Target, phosphoenolpyruvate--glycerone phosphotransferase from Eubacteriales: MEKIKTDVLKQMFLDGARLIIEKEPYLTEIDSVIGDGDHGEGMKRGCEALIKILETENYVYVDELCRAVSIELIKTMGGASGIIFGTMFLGGISSLGHQEYATAPQIADYFWNGEQAIERRGKARPGQKTMLDALYPACVEMKKAVLETSNIIEVLKRGYQAAVQGVADCRNFQSGIGRSRNFKEKTLGIPDPGAVSVSLWFQAFCLSVDK

Starting design, a 74-residue minibinder: SDLKRDDRELIELTKEQIKKFLKEKGVTEFDIDDYDVDDPNFKDKIMEALKPYLSPKDLKQVEESVEFMIGFAQ

Co-folded model of the target and the binder:
């Protein structure tokens, strides 16, 4: 698969939202140790709203689809998580162009520029026990993968594998920002809930396009 | 650049999130559009104005969103 059409990308977001909702109890469990225990509920709320709009609306262009996803997550998920995950899907939207498909390099650039928007505007960095601990390695690996293949499925699988490794690695990081900063010693050995959420998005993306 | 346009869109979306949150909390006498994100006291003015109406938890949630707005404006 060298080009992903808008309807396939929409299905990727639908499958991602469904997986997040399924895993909400786990996200709540780990967030209850390191935060307020509301990350899972926020993710579930945003993803339920996202499913409703994506099941009822048709999108011709990939950029318009991704904008609608981002707007819905920001508005309905709420809080910092809504802004962060909305930025993940909006911050690189210009890399997709106004077209009915996306290529592997465009997908890699899309996620890369979303990650960069979070880093620069949220003042966060990888290694601080945040969602960037999964997103950054996923984006770096996808940027490498597009130098070797035009197959979107292969690029996303490499991104997913790197995100999973990032989740595992962040168990040993100390919190540097946000709510987790107040519980530094309590968060060692537990993955960041936002990083887990990133890995779930990429897991579903891989499974969705491999059907 | 197209990335600067994306930043302005994120600022406006963050304002809309804050407006929605405040409406849900019954706060009607505050309008974030009355404040200038380029004001060096932007965050402090908003937090002081909202302090009488919000719990400490809810105030912190707005503070985090306001900090993202400032980051997007830079």
């Amino acid at each position: 698969m060298e080009k992903i059409k808008t309807d396939v990308l929409k299905q990727m977001f639908l499958d991602g939202a469904r997986l997040i909702i399924e895993k909400e109890p786990y996200l709540t469990e780990i967030d209850s140790v390191i935060g307020d225990g509301d990350h899972g509920e926020g993710m579930k709320r945003g993803c339920e709203a996202l499913i409703k709009i994506l099941e009822t609306e048709n999108y011709v262009y990939v950029d318009e689809l991704c904008r609608a996803v981002s707007i819905e997550l920001i508005k309905t998920m709420g809080g910092a998580s809504g802004i962060i995950f909305g930025t993940m899907f909006l911050g690189g939207i210009s890399s997709l162009g106004h077209q009915e498909y996306a290529t592997a390099p465009q997908i890699a650039d899309y996620f890369w520029n979303g990650e960069q928007a979070i880093e620069r505007r949220g003042k966060a960095r990888p290694g601080q026990k945040t969602m960037l601990d999964a997103l950054y390695p996923a984006c770096v690996e996808m940027k490498k993968a597009v130098l070797e293949t035009s197959n979107i499925i292969e690029v996303l699988k490499r991104g997913y594998q790197a995100a999973v490794q990032g989740v595992a690695d962040c168990r040993n990081f100390q919190s540097g920002i946000g709510r987790s900063r107040n519980f530094k010693e309590k968060t060692l050995g537990i993955p960041d809930p936002g990083a887990v959420s990133v890995s779930l998005w990429f897991q579903a993306f891989c499974l969705s396009v491999d059907k | 650049s197209d990335l600067k346009r994306d930043d302005r869109e994120l600022i406006e979306l963050t304002k809309e999130q804050i407006k929605k949150f405040l409406k849900e909390k019954g706060v009607t006498e505050f309008d974030i559009d009355d404040y200038d994100v380029d004001d060096p006291n932007f965050k402090d003015k908003i937090m002081e104005a909202l302090k009488p109406y919000l719990s400490p938890k809810d105030l912190k949630q707005v503070e985090e969103s306001v900090e993202f707005m400032i980051g997007f404006a830079q």

The site on the target was a mostly helical surface with a hydrophobic patch formed by I71, I74, A80, I83, I84 and L90. It also took in a loop at G78 and G79 and the basic residues R67, K75, R120, R121 and K123. The binder met it with helices 1 and 3.

None of these binders was made or assayed; all structures and binding effects were predictions. Each variant was built on the baseline, meaning the best design up to that point, and compared with it.

The first variant carried E64R in binder helix 3, where E64 had only grazed target A80. The predicted interaction with the target suffered. The arginine brushed target I177 and the binder shifted, gaining a salt bridge from its D6 to target R67 but losing packing against target G79, T87 and L90. A long, positive side chain may have been hard to accommodate near this basic surface.

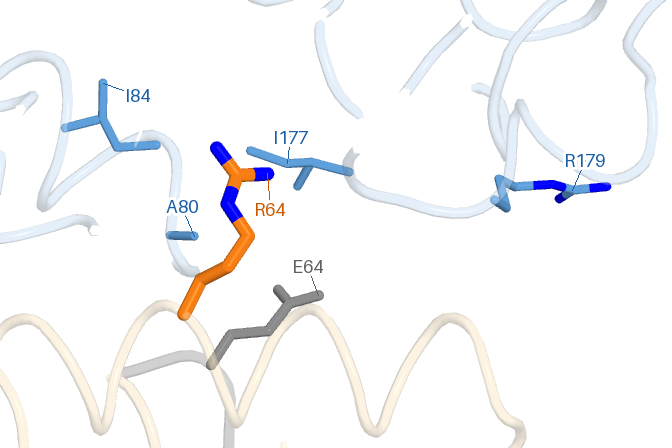
E64R with target A80, I84, I177 and R179, showing the old side chain in gray, the new one in orange and target residues in blue. Each close-up shows one of several predicted models, with close polar atoms joined by dashes; the text follows the consensus of the predictions, so the two can differ.

E9K, in helix 1, replaced a glutamate that formed a salt bridge with target R67 and rested against target L90. Swapping in lysine was predicted to leave a weaker binder. No reliable bound structure emerged, but the charge reversal had probably turned attraction to the arginine into repulsion.

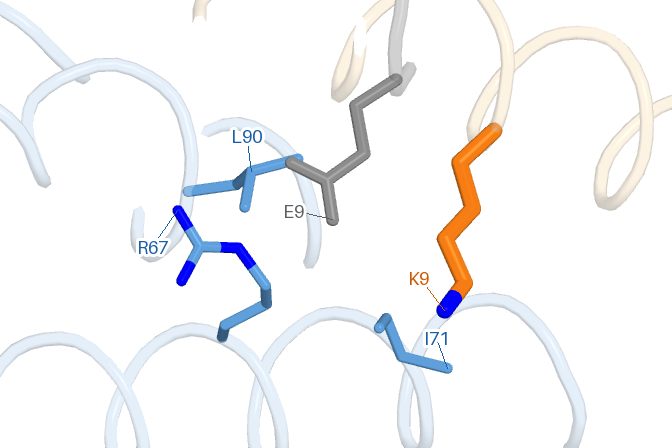
E9K with target R67, I71 and L90.

E64D shortened the helix 3 glutamate that lay just within reach of target A80. Predicted outcome: binder likely on par with the baseline. Aspartate made the same faint contact, suggesting that the exact length of an acidic side chain mattered little here. The mutation was not kept.

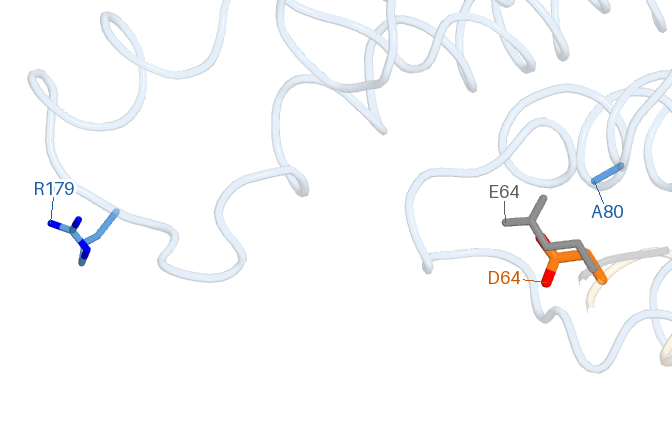
E64D beside target A80 and R179.

L10A trimmed a helix 1 leucine that sat against target T87 and L90. The modelled interaction weakened, and the binder could not be placed with confidence. Alanine's methyl group was presumably too short to cover the surface that leucine had buried.

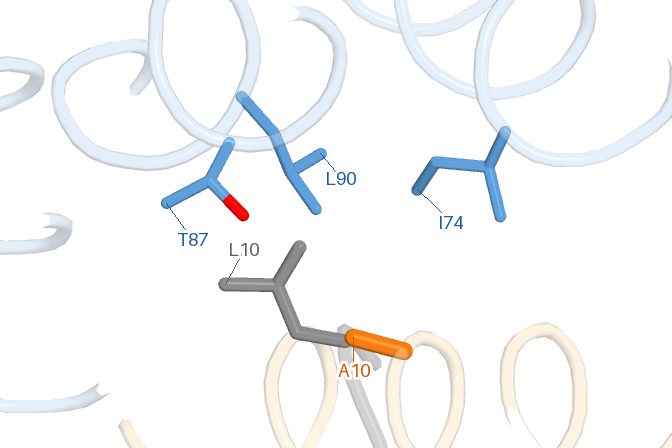
L10A with target I74, T87 and L90.

One turn along the helix, L13F put an aromatic ring in place of the leucine nestled against target I71 and I74. The swap was expected to give a much weaker binder. Its placement was uncertain, so new contacts could not be read. Since both residues are hydrophobic, the likely problem was shape, with a broad, rigid ring fitting poorly against the two isoleucines.

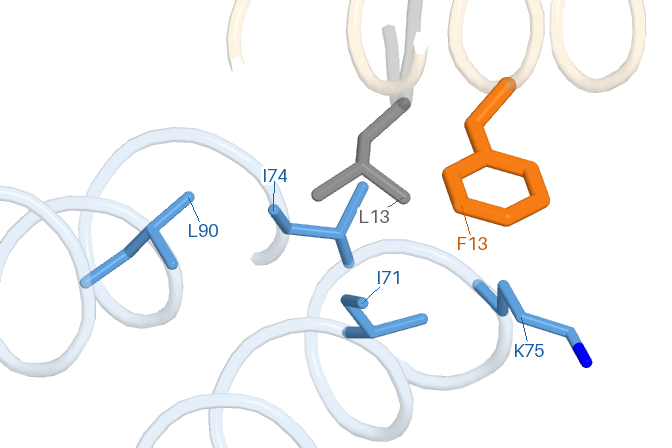
L13F among target I71, I74, K75 and L90.

F68R changed the helix 3 phenylalanine that lay across target A80, I83, I84 and G122. Computed outcome: binder likely far looser than the baseline. No dependable complex was obtained. Arginine probably gave up the ring's nonpolar packing while bringing a charge into a patch where burying it would be costly.

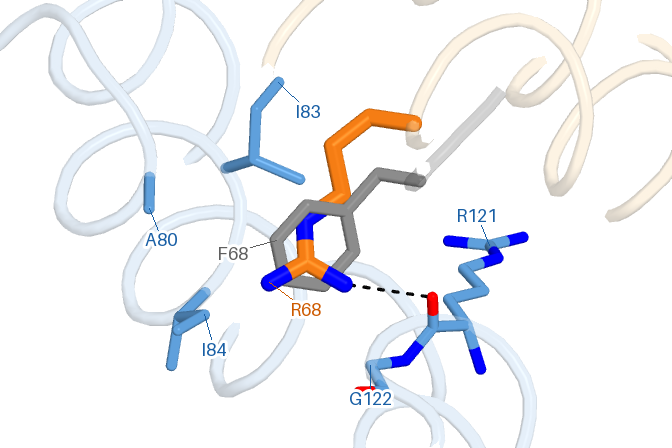
F68R with target A80, I83, I84, R121 and G122.

E9R returned to the binder glutamate that paired with target R67 and touched target L90. The interaction was predicted to suffer, and the binding geometry was left unresolved. Lysine and arginine had now fared alike, which pointed to the loss of a favorable charge pair as the shared cause.

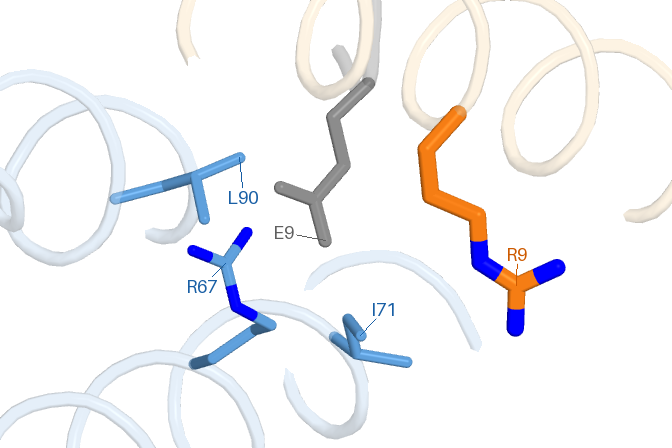
E9R beside target R67, I71 and L90.

L10G removed the helix 1 side chain that covered target T87 and L90. Putting glycine there left a weaker binder in the prediction. Residue 10 made no consistent contact, binder E9 came off target L90, and binder F68 came off target A80, although binder D6 gained a salt bridge to target R67. As with alanine, lost hydrophobic bulk was the likely reason, and glycine may also have loosened the helix.

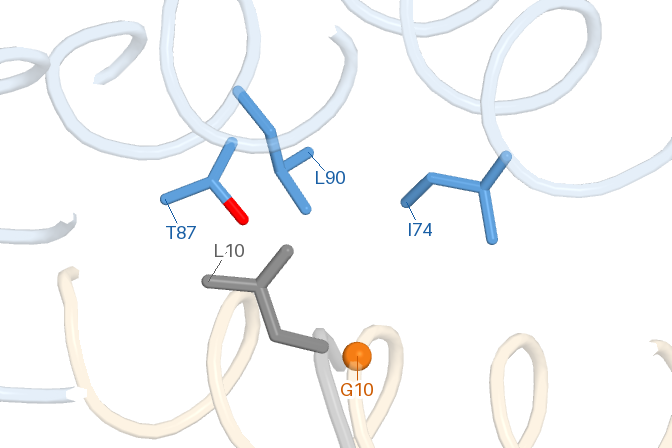
L10G with target I74, T87 and L90.

K60Y altered a helix 3 lysine that had no lasting contact with the target. Predicted outcome: binding likely comparable to the baseline. The tyrosine leaned on target R179, and binder E64 settled against target A80. These added contacts brought no evident gain, perhaps because they were peripheral, and the mutation was set aside.

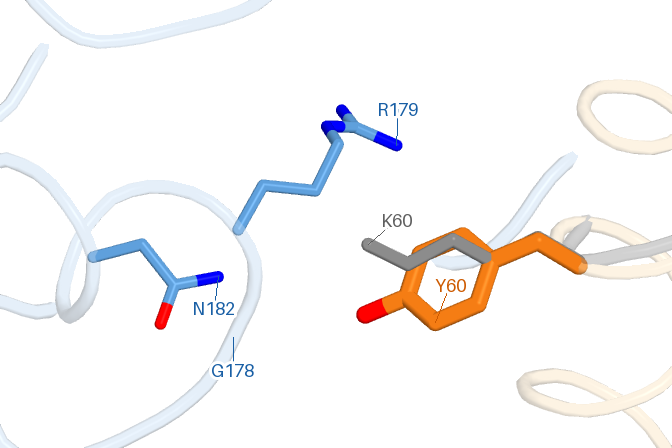
K60Y near target G178, R179 and N182.

G71F added a ring near the end of binder helix 3, where glycine had only skimmed target R121. The computed interaction deteriorated, with no trustworthy arrangement of the two chains. Phenylalanine may have been too wide or inflexible for the space. The starting design remained the baseline.

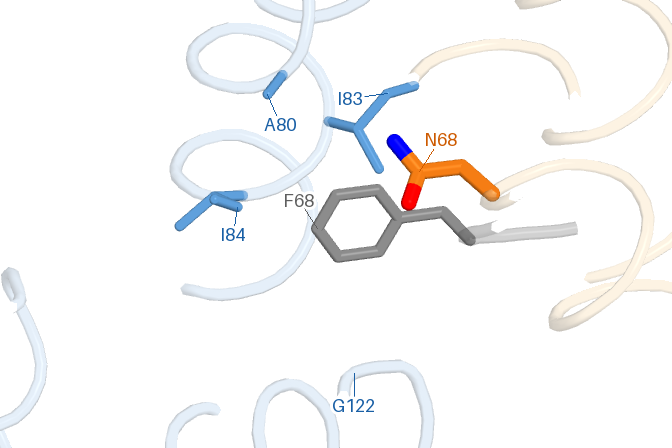
G71F with target R120, R121 and K123.

L3E, at the start of helix 1, replaced a leucine in glancing contact with target G91, R120 and R121. Swapping in glutamate was predicted to make a stronger binder. E3 lay against target R120 and formed a salt bridge with it, so a carboxylate apparently suited this arginine-rich spot better than a loosely engaged hydrophobe. The L3E variant became the baseline.

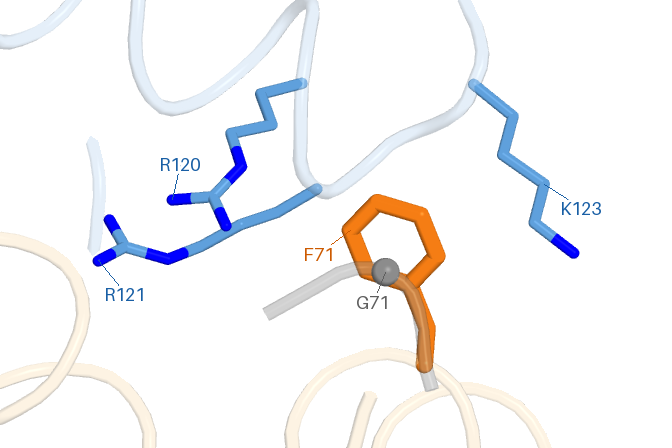
L3E with target G91, R120 and R121.

E64R was then tried on this baseline, in which binder E64 still made marginal contact with target A80. Modelled outcome: binder likely much looser than the baseline. The arginine only grazed target I84, and the salt bridge from binder E3 to target R120 was lost. In both backgrounds, arginine here seemed to disturb contacts elsewhere while adding little of its own.

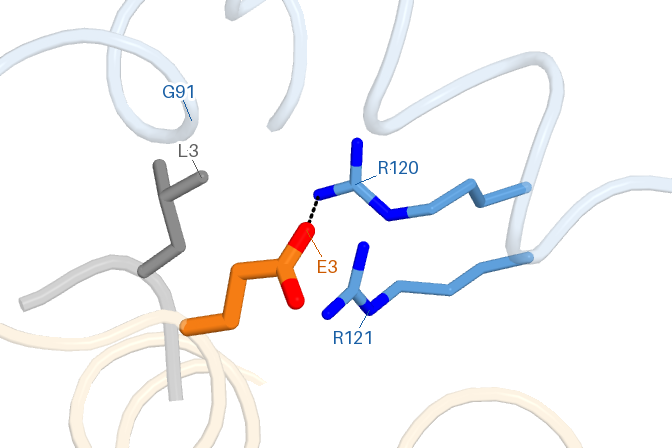
E64R beside target A80 and I84.

G71L placed an aliphatic side chain at the binder glycine that lightly touched target R121. The predicted interaction benefited. Leucine packed against target K123, while target R121 gained a salt bridge from binder D6 and packing from binder L10. Binder Q17 exchanged contact with target I83 for K75. Leucine, smaller and more adaptable than phenylalanine, may have fitted better along the lysine's hydrocarbon stem, though the two were tried on different baselines. G71L was carried forward with L3E.

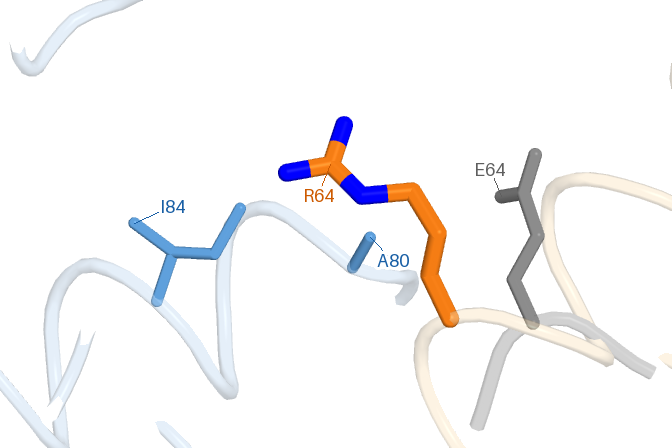
G71L with target R121, G122 and K123.

D6E lengthened the helix 1 aspartate now paired with target R121. The exchange was expected to leave an equally good binder. Glutamate retained the salt bridge, so the two acids appeared interchangeable, and the baseline stayed as it was.

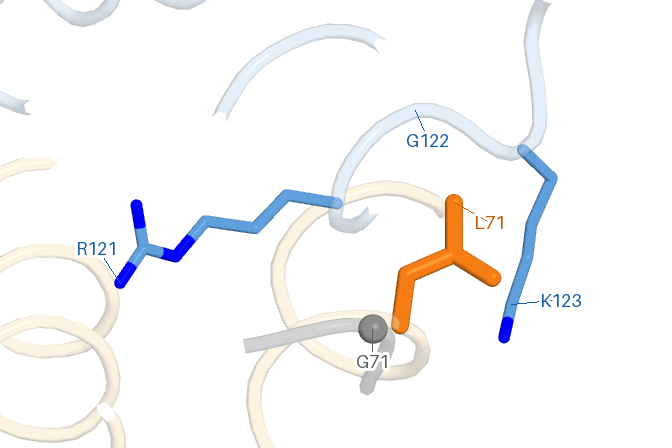
D6E beside target G91 and R121.

Q17T changed a helix 1 glutamine that hydrogen-bonded to the backbone of target I74 and G79 and packed against target I74, K75 and G78. Predicted outcome: binder likely far looser than the baseline. No bound position could be assigned reliably. Threonine, short and branched, probably could not reach the backbone groups that glutamine's amide had engaged.

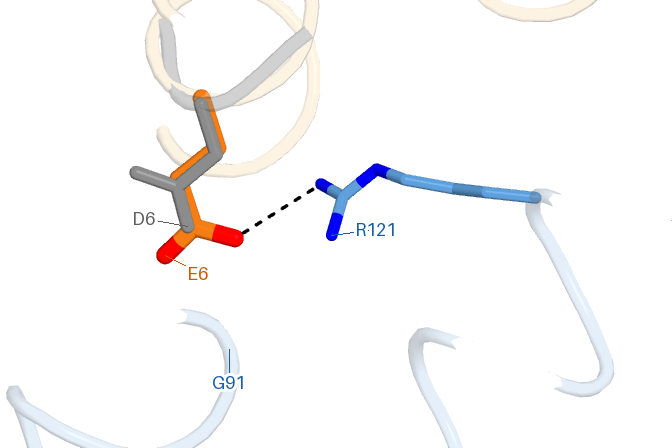
Q17T among target I74, K75, G78, G79, G82 and I83.

D6I put a branched hydrophobe in place of the binder aspartate that formed a salt bridge with target R121. The modelled interaction benefited greatly. Isoleucine gave up that bridge and only brushed target L90, G91 and I93. Elsewhere, binder E9, L10 and Q17 gained packing on target L90, T87 and G79, respectively, while binder L10, Q17 and K20 lost it on target R121, K75 and T76. A nonpolar residue may have let helix 1 sit better on the hydrophobic patch than either acid did, but the contacts did not explain the size of the gain. D6I joined the baseline.

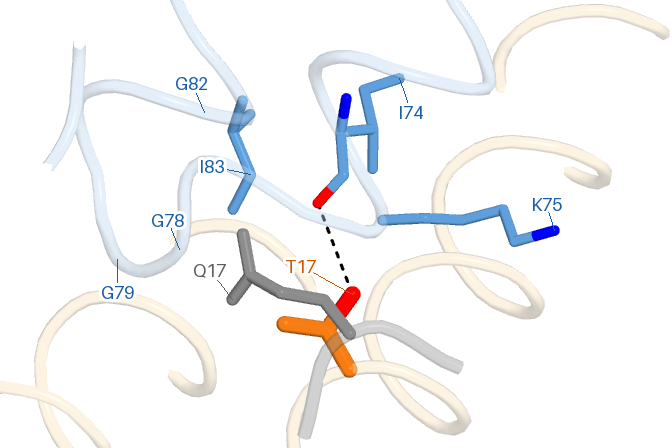
D6I with target L90, G91, I93 and R121.

D7N replaced the neighboring binder aspartate, itself paired with target R121, with a neutral amide. Swapping in asparagine was predicted to leave a weaker binder. N7 kept only slight contact with the arginine, and a new salt bridge from binder K57 to target D38 did not make up the difference. Because the two side chains are similar in shape, the missing charge was the likely cause.

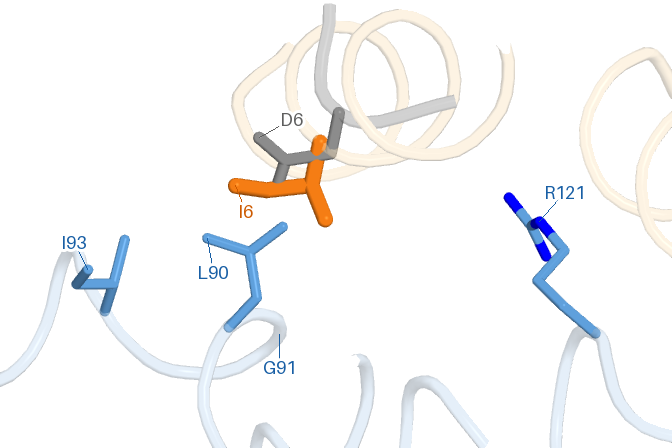
D7N beside target R121.

The best design overall combined L3E, D6I and G71L, and was predicted to bind far better than the start, with a confidently modelled interface.

Final sequence: SDEKRIDRELIELTKEQIKKFLKEKGVTEFDIDDYDVDDPNFKDKIMEALKPYLSPKDLKQVEESVEFMILFAQ

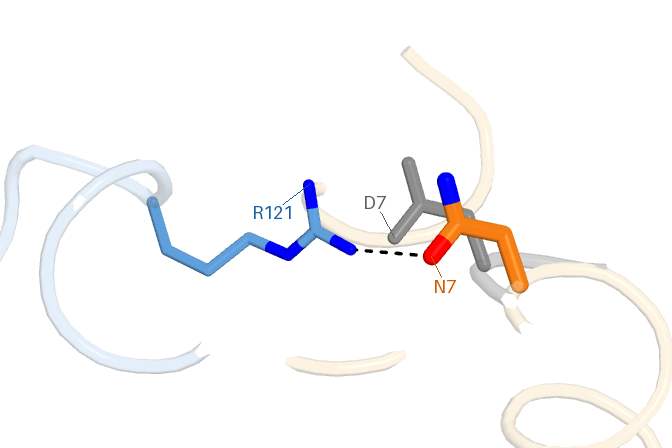
D7N close-up with target R121.



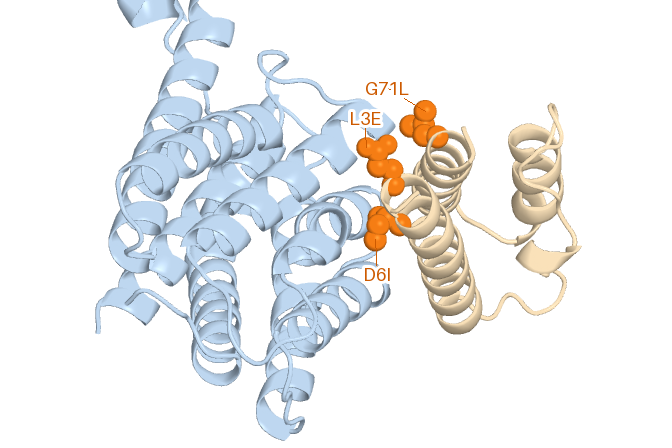
The whole final complex, with the target in pale blue, the binder in pale orange and the side chains that differ from the start as orange spheres.

Taken together, the predictions favored a closely fitted hydrophobic center. On the binder, this meant leucine at 10 against target T87 and L90, leucine at 13 against target I71 and I74, and phenylalanine at 68 over target A80, I83 and I84. Glutamine at 17 supplied the reach to hydrogen-bond with the target backbone. Binder T14 and F72 also packed against target I83, but were never varied.

Around that center, the predictions favored acids at binder positions 3, 7 and 9, facing target R120, R121 and R67, respectively. Aliphatic residues were preferred at binder positions 6 and 71, with L71 finally resting on target R121 and G122, and with I6 outdoing both acids despite their salt bridge. The binder changes to avoid, by these predictions, were positive charge at 9 or 64, loss of charge at 7, shorter side chains at 10 or 17, phenylalanine at 13 or 71, and polar or charged residues at 68.